Reading a nanobody interface on a Nocardia SGNH/GDSL hydrolase

How does a binder cover a surface that is part oily and part charged? This site on an SGNH/GDSL hydrolase family protein from Nocardia sets hydrophobic side chains from helices and loops beside serine, aspartate, arginine and exposed backbone. Burying the first kind is generally favorable, while burying the second costs hydrogen bonds to water that the binder must repay.

Target sequence: MNGPGLTALGDSFVEGRGDAAAGGGYRGWVPRLGGQLGLRPAAVRNFGVHGATTSIVLEQQLRRAVSARSGLFGVVVGVNDLVSDFDPDRFERNLGTLFGTLRSTGATVFTASYPDIPARLPVPDGFRALLRERFVFANTVLAAVTAETGTLLLDIAAQSEWERPEVWTADGLHPSSLGHHMFAAGAAELIASRTATTVAA

Starting binder, a 118-residue nanobody: EVQLVESGGGLVQAGGSLRLSCAASGFTFRTAIMGWYRQAPGKQRVVVASIGDLDTTDYPDSVKGRFTISRDNAKNTVYLQMNSLKPEDTAVYYCAKPNLMNLEPEHWGQGTQVTVSS

Predicted structure:
Amino acid sequence: MNGPGLTALGDSFVEGRGDAAAGGGYRGWVPRLGGQLGLRPAAVRNFGVHGATTSIVLEQQLRRAVSARSGLFGVVVGVNDLVSDFDPDRFERNLGTLFGTLRSTGATVFTASYPDIPARLPVPDGFRALLRERFVFANTVLAAVTAETGTLLLDIAAQSEWERPEVWTADGLHPSSLGHHMFAAGAAELIASRTATTVAA
Amino acid sequence: EVQLVESGGGLVQAGGSLRLSCAASGFTFRTAIMGWYRQAPGKQRVVVASIGDLDTTDYPDSVKGRFTISRDNAKNTVYLQMNSLKPEDTAVYYCAKPNLMNLEPEHWGQGTQVTVSS
């Protein structure tokens, strides 16, 4: 039986890049979501690491995340696969393993779709178009894997709010403090709407 | 364990042609973005050709129409055909595996010297 808690896995977006903390490091959406769910800070764990691919998450984060025995997992990863050493079959298998393993613990698992990051990248139009095709594929795979594993999907790729420049930092790649706040709020609403939420008594 | 090994550099007279090769290993080649870069003495490395999957290519104006990048996925090899060479093409040429985020290379080869004499 998993206990109250939130454990997050993924890349720099999970790490909280774009939302600097007062004492150094990053805040991000993970502790914001923990607060909205009424979780104590000690029950919120963040394994997000800048540059993480789906392979890195499987190799370096998944076993530790399962050991946390949290009732809730948030997973956001894949953009680093898409922009670099992209293997479509490996990507699909890795997402299947990742979500399937976390769901097998009995926990609630959520993830998010991939917004149009290619729009903001400083690359020639031909390569932007190629990357957009990868994002279409990735979102198709993510939709299928989340349906098959019973993973909740926050569909930010379909939300026009995520096209606003204020949601992103000047680098165009990392969400701003506003973007992280919006993500946490959207995740909280998704979790509340899709689960029979009994407040941990 | 990404490895990129260039070959085919050398000395050539202006107006001549040269073909560079890059043998690649340690990653999924068929979908990788690959590039050729050059560094002239005292200058920064700059891209001269990029190739993705689905025959996507890109060239700066300085070499467009003279340089052609191609790939052979069966041999895990990228080529740069350089025609109508000019003395200003003299540089060390590098094969690289760029990140699509900004086309900055994650991995570089050792380089091969191309010298174009007048």
């Amino acid at each position: 039986m998993n206990g109250p808690g939130l454990t997050a896995l993924g890349d720099s977006f999970v790490e909280g890049r774009g939302d600097a903390a007062a004492g150094g490091g990053y805040r991000g959406w993970v502790p914001r979501l923990g607060g909205q769910l009424g979780l104590r800070p000690a029950a919120v764990r963040n394994f997000g690491v800048h540059g993480a691919t789906t392979s890195i998450v499987l190799e370096q984060q998944l076993r530790r995340a399962v050991s946390a025995r949290s009732g809730l997992f948030g997973v956001v990863v894949g953009v680093n696969d898409l922009v670099s050493d992209f293997d479509p079959d490996r990507f699909e298998r890795n997402l299947g393993t990742l979500f399937g393993t976390l769901r097998s613990t009995g926990a609630t698992v959520f993830t998010a779709s991939y917004p149009d990051i290619p729009a903001r990248l400083p690359v020639p139009d031909g390569f932007r178009a190629l990357l957009r095709e990868r994002f279409v594929f990735a979102n198709t795979v993510l939709a299928a894997v989340t349906a098959e594993t019973g993973t909740l999907l926050l569909d930010i790729a379909a939300q026009s709010e995520w096209e606003r420049p204020e949601v992103w930092t000047a680098d165009g790649l990392h969400p701003s403090s506003l973007g992280h706040h919006m993500f946490a709020a959207g995740a909280a609403e998704l979790i509340a709407s899709r689960t029979a939420t009994t407040v941990a008594a | 364990e990404v490895q990129l090994v260039e070959s085919g550099g050398g000395l050539v007279q202006a107006g001549g042609s040269l073909r560079l090769s890059c043998a690649a290993s340690g990653f999924t080649f068929r979908t990788a973005i690959m590039g050729w870069y050059r560094q002239a003495p005292g200058k920064q490395r700059v891209v001269v050709a990029s190739i993705g999957d689905l025959d996507t290519t890109d060239y700066p104006d300085s070499v467009k129409g003279r340089f052609t990048i191609s790939r052979d996925n069966a041999k895990n090899t990228v080529y740069l055909q350089m025609n109508s060479l000019k003395p200003e093409d003299t540089a060390v040429y590098y094969c690289a595996k760029p990140n699509l985020m900004n086309l900055e290379p994650e991995h570089w080869g050792q380089g091969t010297q191309v010298t174009v004499s007048s």

Residues are numbered sequentially along each chain, without an antibody numbering scheme, and CDR1, CDR2 and CDR3 are the nanobody's binding loops. All structures and binding effects here are computed, not measured. Each mutant is made from and compared with the working design, the best one so far.

1. Problem: Sort the I33E, D58S, L103I mutant into one of three bins: stronger binder, weaker binder, or no change. Solution: A far weaker binder, by prediction. In the working design, binder Ile33, Asp58 and Leu103 together cover target Val123, Pro124 and Phe127. The mutant cannot be placed reliably on the target. A new charge beside the Phe127 ring is a plausible cost, but the three mutations cannot be judged separately.

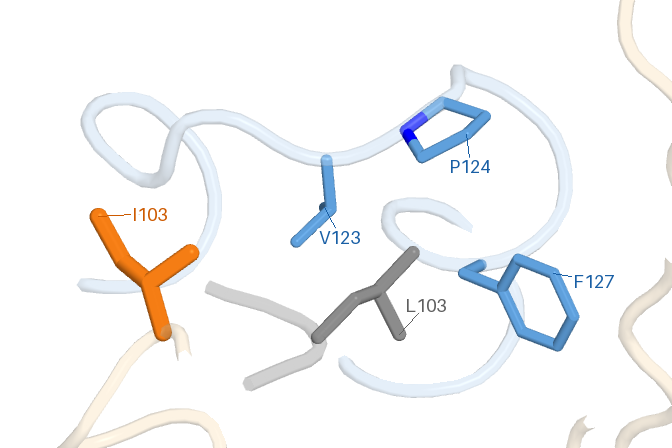
L103I is overlaid on the working design's pose, with the old side chain gray, the new one orange, and target Val123, Pro124 and Phe127 blue. Throughout, dashed lines are the polar contacts of just the one model drawn; some don't hold up in repeat predictions, and the text doesn't count them.

2. Problem: Is the G52V mutant predicted to bind the target more strongly? Solution: No, it appears comparable. Gly52 in CDR2 only grazes target Phe127 and Leu130, whereas valine rests against both. Contacts shift elsewhere, and losses such as the hydrogen bond from binder Thr28's backbone to target Asp85 may offset the added packing. The mutation is not kept.

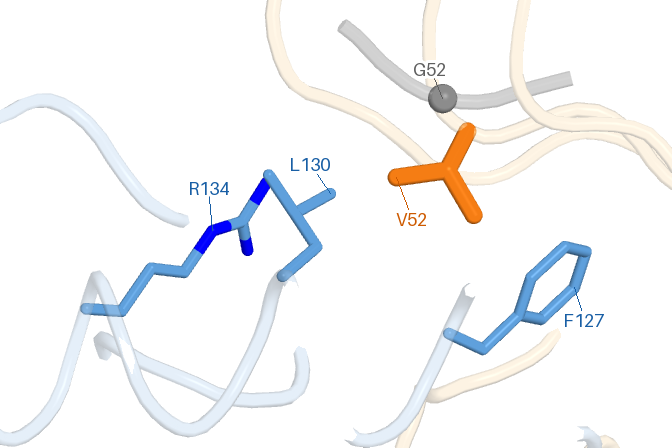
G52V is shown with target Phe127, Leu130 and Arg134.

3. Problem: Is the D53Y mutant predicted to be the better binder here? Solution: No, predicted far worse. Asp53 in CDR2 lies against target Leu130, and with tyrosine no dependable binding position emerges. The ring may be too bulky, or the negative charge may matter near target Arg134.

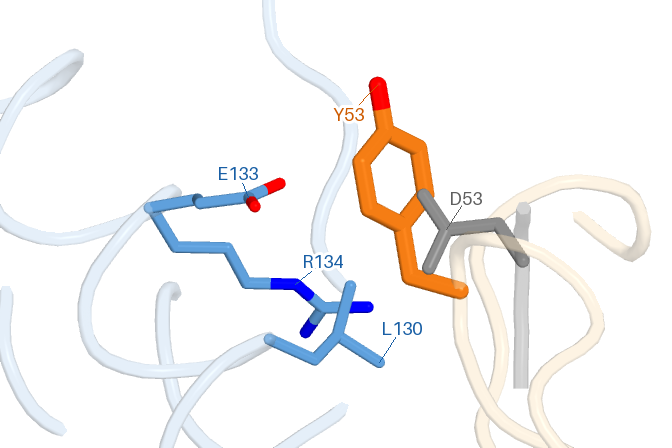
D53Y is overlaid on the working design's pose beside target Leu130, Glu133 and Arg134.

4. Problem: Does T31I make a stronger binder, a weaker binder, or no change? Solution: A much weaker predicted binder. Thr31 in CDR1 hydrogen-bonds to the backbone of target Phe86, while its own backbone bonds to target Arg134. The mutant's placement is uncertain. Isoleucine has no hydroxyl, so it probably gives up the first bond without enough in return.

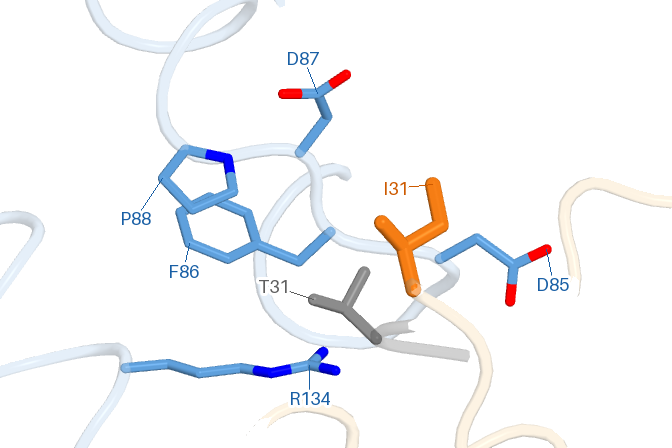
T31I is shown with target Asp85, Phe86, Asp87, Pro88 and Arg134.

5. Problem: Is the D58E, K97N, L103I mutant predicted to bind more strongly? Solution: No, it appears to bind far more weakly. Lys97 in CDR3 hydrogen-bonds to target Ser84 and lies against Asp85, while binder Asp58 and Leu103 flank target Pro124. No reliable complex is modelled for the mutant. Losing a long, positive side chain beside an aspartate could hurt, though either other mutation may contribute.

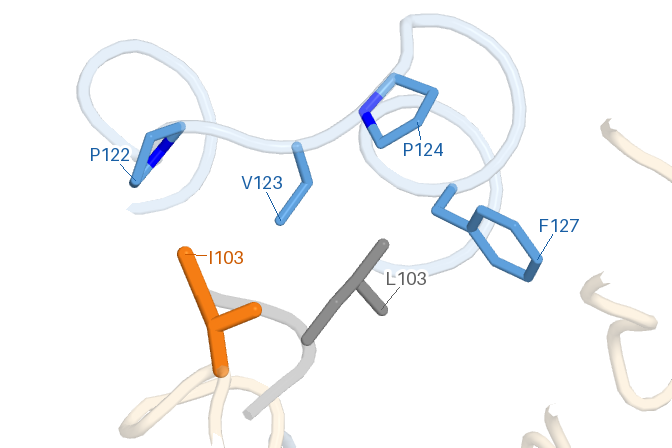
L103I is overlaid on the working design's pose near target Pro122, Val123, Pro124 and Phe127.

6. Problem: Is the D58L, N99F, M101D mutant predicted to be the better binder? Solution: No, predicted much worse. Binder Asn99 and Met101 both touch target Val83, and the methionine also reaches target Leu173. The mutant finds no convincing position. Aspartate seems a poor match for those oily neighbors, but the bulk added at binder position 99 and the charge removed at 58 are also suspects.

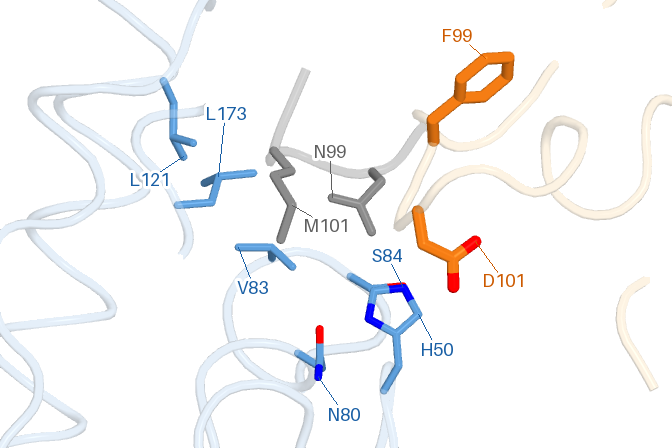
M101D and N99F are overlaid on the working design's pose among target residues including Val83, Ser84, Leu121 and Leu173.

7. Problem: Which bin takes T56H: stronger binder, weaker binder, or no change? Solution: Weaker binder, as computed. Thr56 in CDR2 sits against target Gly126 and Phe127. Histidine keeps only the Phe127 contact, although binder Ile33 now reaches target Leu130. A flat, polar ring may fit this stretch of helix less closely than a branched side chain does. The starting sequence remains the working design.

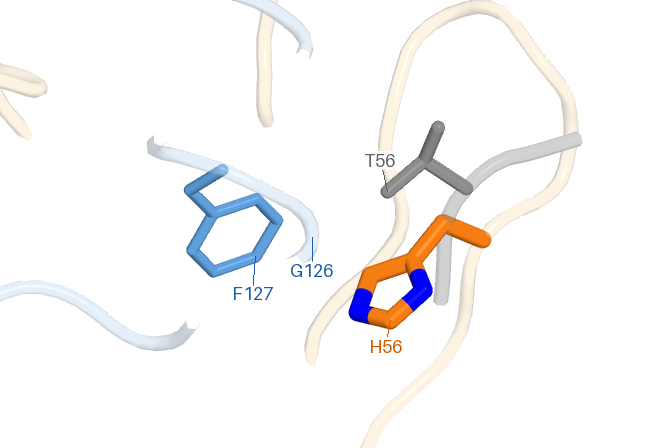
T56H is shown with target Gly126 and Phe127.

8. Problem: Is the T31Y mutant predicted to bind the target more strongly? Solution: Yes, it appears to bind more strongly. Binder Tyr31 gives up threonine's hydrogen bond to target Phe86, but lies against Phe86 and Pro88 and keeps its backbone bond to target Arg134. Binder Leu54 also meets target Leu130, and binder Lys97 moves its bond to the backbone of target Ser84. A broad aromatic face suits phenylalanine and proline, and may repay the lost bond where isoleucine cannot. T31Y joins the working design.

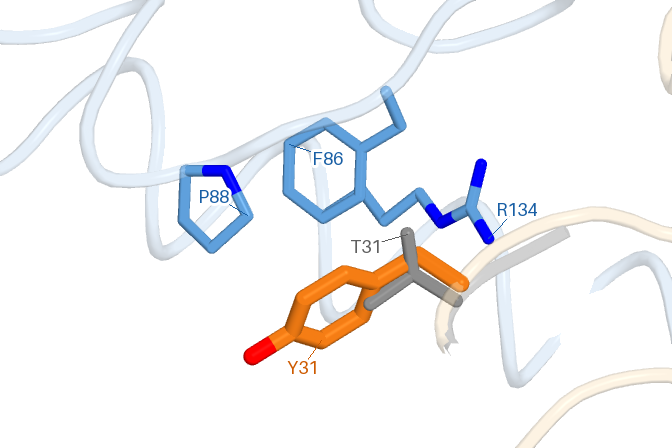
T31Y is shown with target Phe86, Pro88 and Arg134.

9. Problem: Is the T56I mutant predicted to be the better binder here? Solution: No, predicted comparable. Binder Ile56 covers target Gly126 and Phe127 just as threonine does, while binder Leu54 loses touch with target Leu130. Both side chains branch close to the backbone, suggesting that shape matters more here than the hydroxyl. The working design keeps threonine.

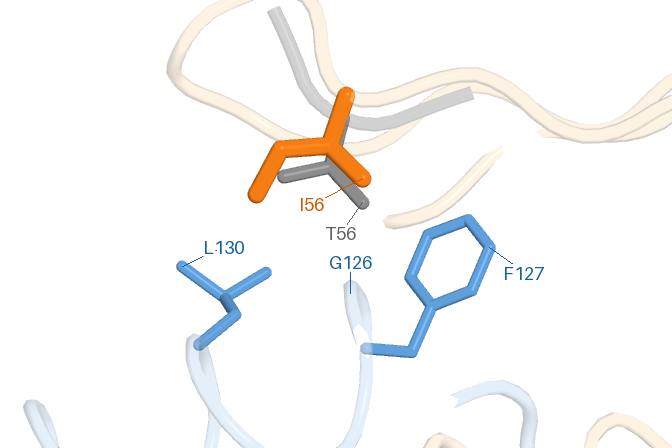
T56I is shown with target Gly126, Phe127 and Leu130.

10. Problem: Sort the D53T, L100M, L103Y mutant: stronger binder, weaker binder, or no change? Solution: Far weaker, by prediction. In the working design, binder Asp53 forms a salt bridge with target Arg134, and binder Leu103 touches target Pro124 and Phe127. Binder Leu100 nestles among target Val83, Phe127 and Leu131, bonding backbone to backbone with Val83. The mutant has no trustworthy placement, perhaps because it removes a charge pair and reshapes two fitted side chains at once.

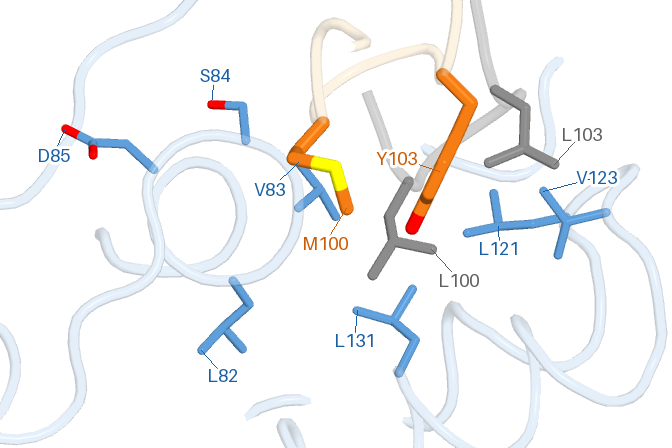
L100M and L103Y are overlaid on the working design's pose near target residues including Val83, Leu121, Val123 and Leu131.

11. Problem: Is the Y31V, I51Y, L100W mutant predicted to bind more strongly? Solution: No, it appears to bind much more weakly. Valine removes the ring that covers target Phe86 and Pro88, and tryptophan may overfill leucine's place among target Val83, Phe127 and Leu131. Binder Ile51 hardly reaches the target, so tyrosine there might instead disturb the nanobody itself. With no reliable complex, the blame cannot be divided.

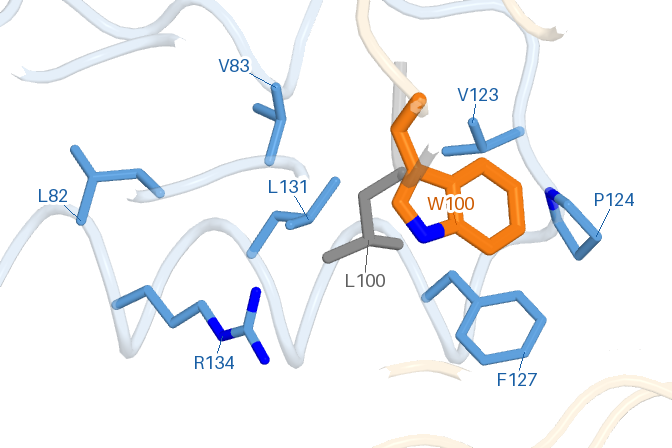
L100W is shown with target residues including Val83, Val123, Phe127 and Leu131.

12. Problem: Is the I33L, G52V, T56I mutant predicted to be the better binder? Solution: Yes, predicted better. Binder Leu33 retains the contact with target Phe127, binder Val52 fills space against target Phe127 and Leu130, and binder Ile56 adds Leu130 to threonine's contacts. This comes despite losing binder Asp53's salt bridge and binder Leu54's contact with Leu130. G52V and T56I each make little difference alone, and I33L is untested alone, so the gain may come from leucine or from the three forming a continuous oily surface. All three are carried forward.

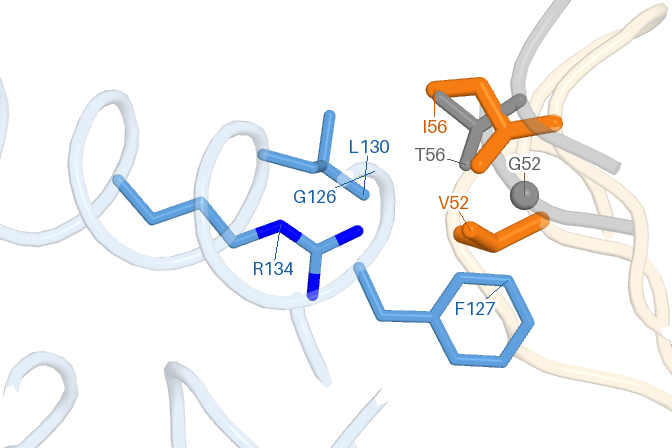
T56I and G52V are shown with target Gly126, Phe127, Leu130 and Arg134.

13. Problem: Does V52W give a stronger binder, a weaker binder, or no change? Solution: A far weaker predicted binder. Binder Val52 already meets target Phe127 and Leu130, and the tryptophan mutant cannot be positioned with confidence. A space that accepts glycine or valine is probably too small for a double ring.

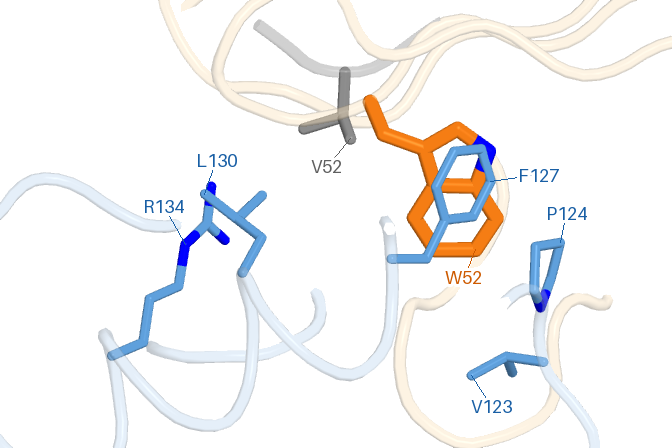
V52W is overlaid on the working design's pose near target Val123, Pro124, Phe127, Leu130 and Arg134.

14. Problem: Is the T28H, Y31I, E106Q mutant predicted to bind more strongly? Solution: No, it appears to bind far more weakly. Binder Thr28 and Glu106 hydrogen-bond to target Asp87 and Ser84 respectively, while their replacements only brush the target. Binder Ile31 keeps the contacts with target Phe86 and Arg134 but misses Pro88. Each mutation loses something along the same target segment, so the cost may well be shared.

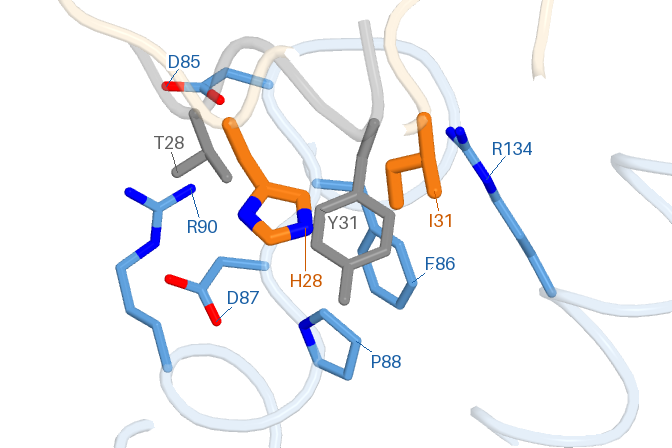
T28H and Y31I are shown with target Asp85, Phe86, Asp87, Pro88, Arg90 and Arg134.

15. Problem: Is the N102T mutant predicted to be the better binder here? Solution: Yes, predicted better. Asn102 in CDR3 has no lasting contact with the target, and threonine only skims target Leu173, so direct contact explains little. Its binder neighbor Met101 now reaches target Val79, which hints that threonine helps shape the loop. N102T enters the working design.

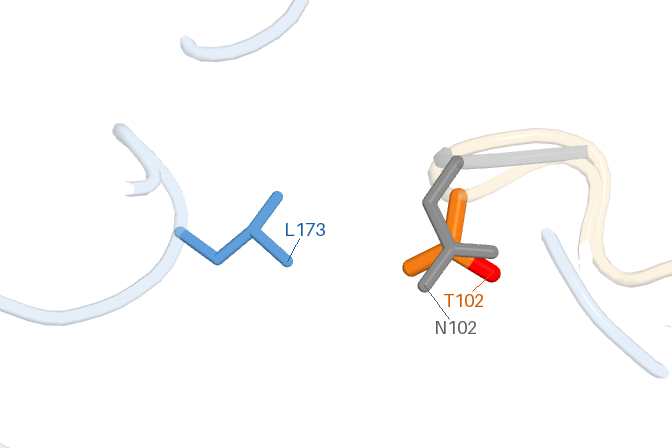
N102T is shown with target Leu173.

16. Problem: Sort L54S into a bin: stronger binder, weaker binder, or no change? Solution: No appreciable change is predicted. Neither leucine nor serine at this CDR2 position holds a steady contact with the target, which probably explains why trading an oily side chain for a polar one matters so little. Leucine stays.

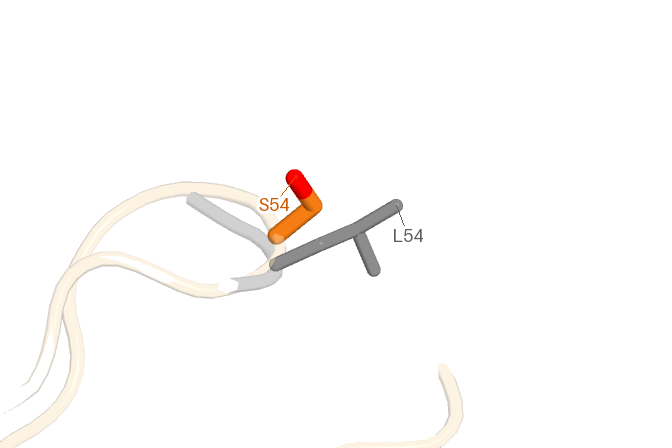
L54S is shown with no target residue near enough to draw.

17. Problem: Is the L33M, D53I, M101V mutant predicted to bind more strongly? Solution: No, it appears to bind much more weakly. Binder Met101 spans target Val79, Val83, Leu121 and Leu173, while binder Leu33 and Asp53 touch target Phe127 and Leu130 respectively. The mutant yields no dependable complex. Valine may be too short to replace methionine, though the other two mutations could matter as much.

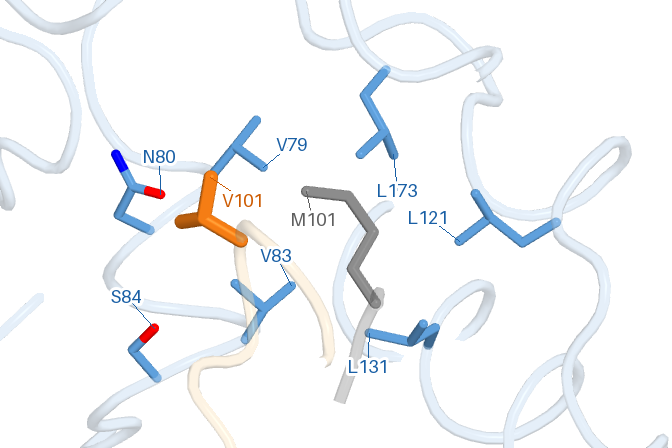
M101V is overlaid on the working design's pose among target residues including Val79, Val83, Leu121 and Leu173.

The best design overall is mutant 15, which carries T31Y, I33L, G52V, T56I and N102T. It is predicted to bind far better than the start, and its interface is modelled with confidence.

Final sequence: EVQLVESGGGLVQAGGSLRLSCAASGFTFRYALMGWYRQAPGKQRVVVASIVDLDITDYPDSVKGRFTISRDNAKNTVYLQMNSLKPEDTAVYYCAKPNLMTLEPEHWGQGTQVTVSS

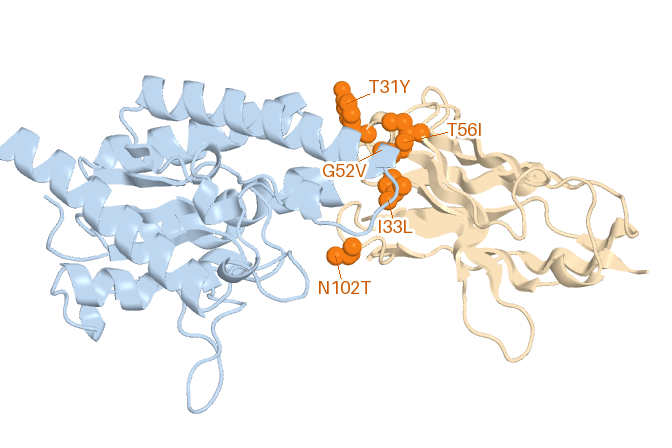
The final complex shows the target in pale blue and the binder in pale orange, with side chains that differ from the start as orange spheres.

What does this target want from a binder? The predictions favor medium-sized hydrophobic side chains around target Phe127 and Leu130, supplied together by binder Leu33, Val52 and Ile56. At binder position 31 they favor tyrosine, whose ring covers target Phe86 and Pro88. In CDR3 they favor Thr102 alongside Leu100 and the long, flexible Met101, which engage the oily surface around target Val83.

The favored design also keeps polar partners: binder Thr28 for target Asp87, binder Lys97, Asn99 and Glu106 for target Ser84, and binder Asp53 near target Arg134. Apart from Asp53, these are changed only in combinations, as are binder Leu100 and Met101, so their individual importance is less certain. Binder position 54 appears tolerant.

The predictions disfavor tryptophan at binder position 52, tyrosine at 53, histidine at 56 and isoleucine at 31. More tentatively, they disfavor new charges against the oily patches and the loss of hydrogen bonds at the polar edge.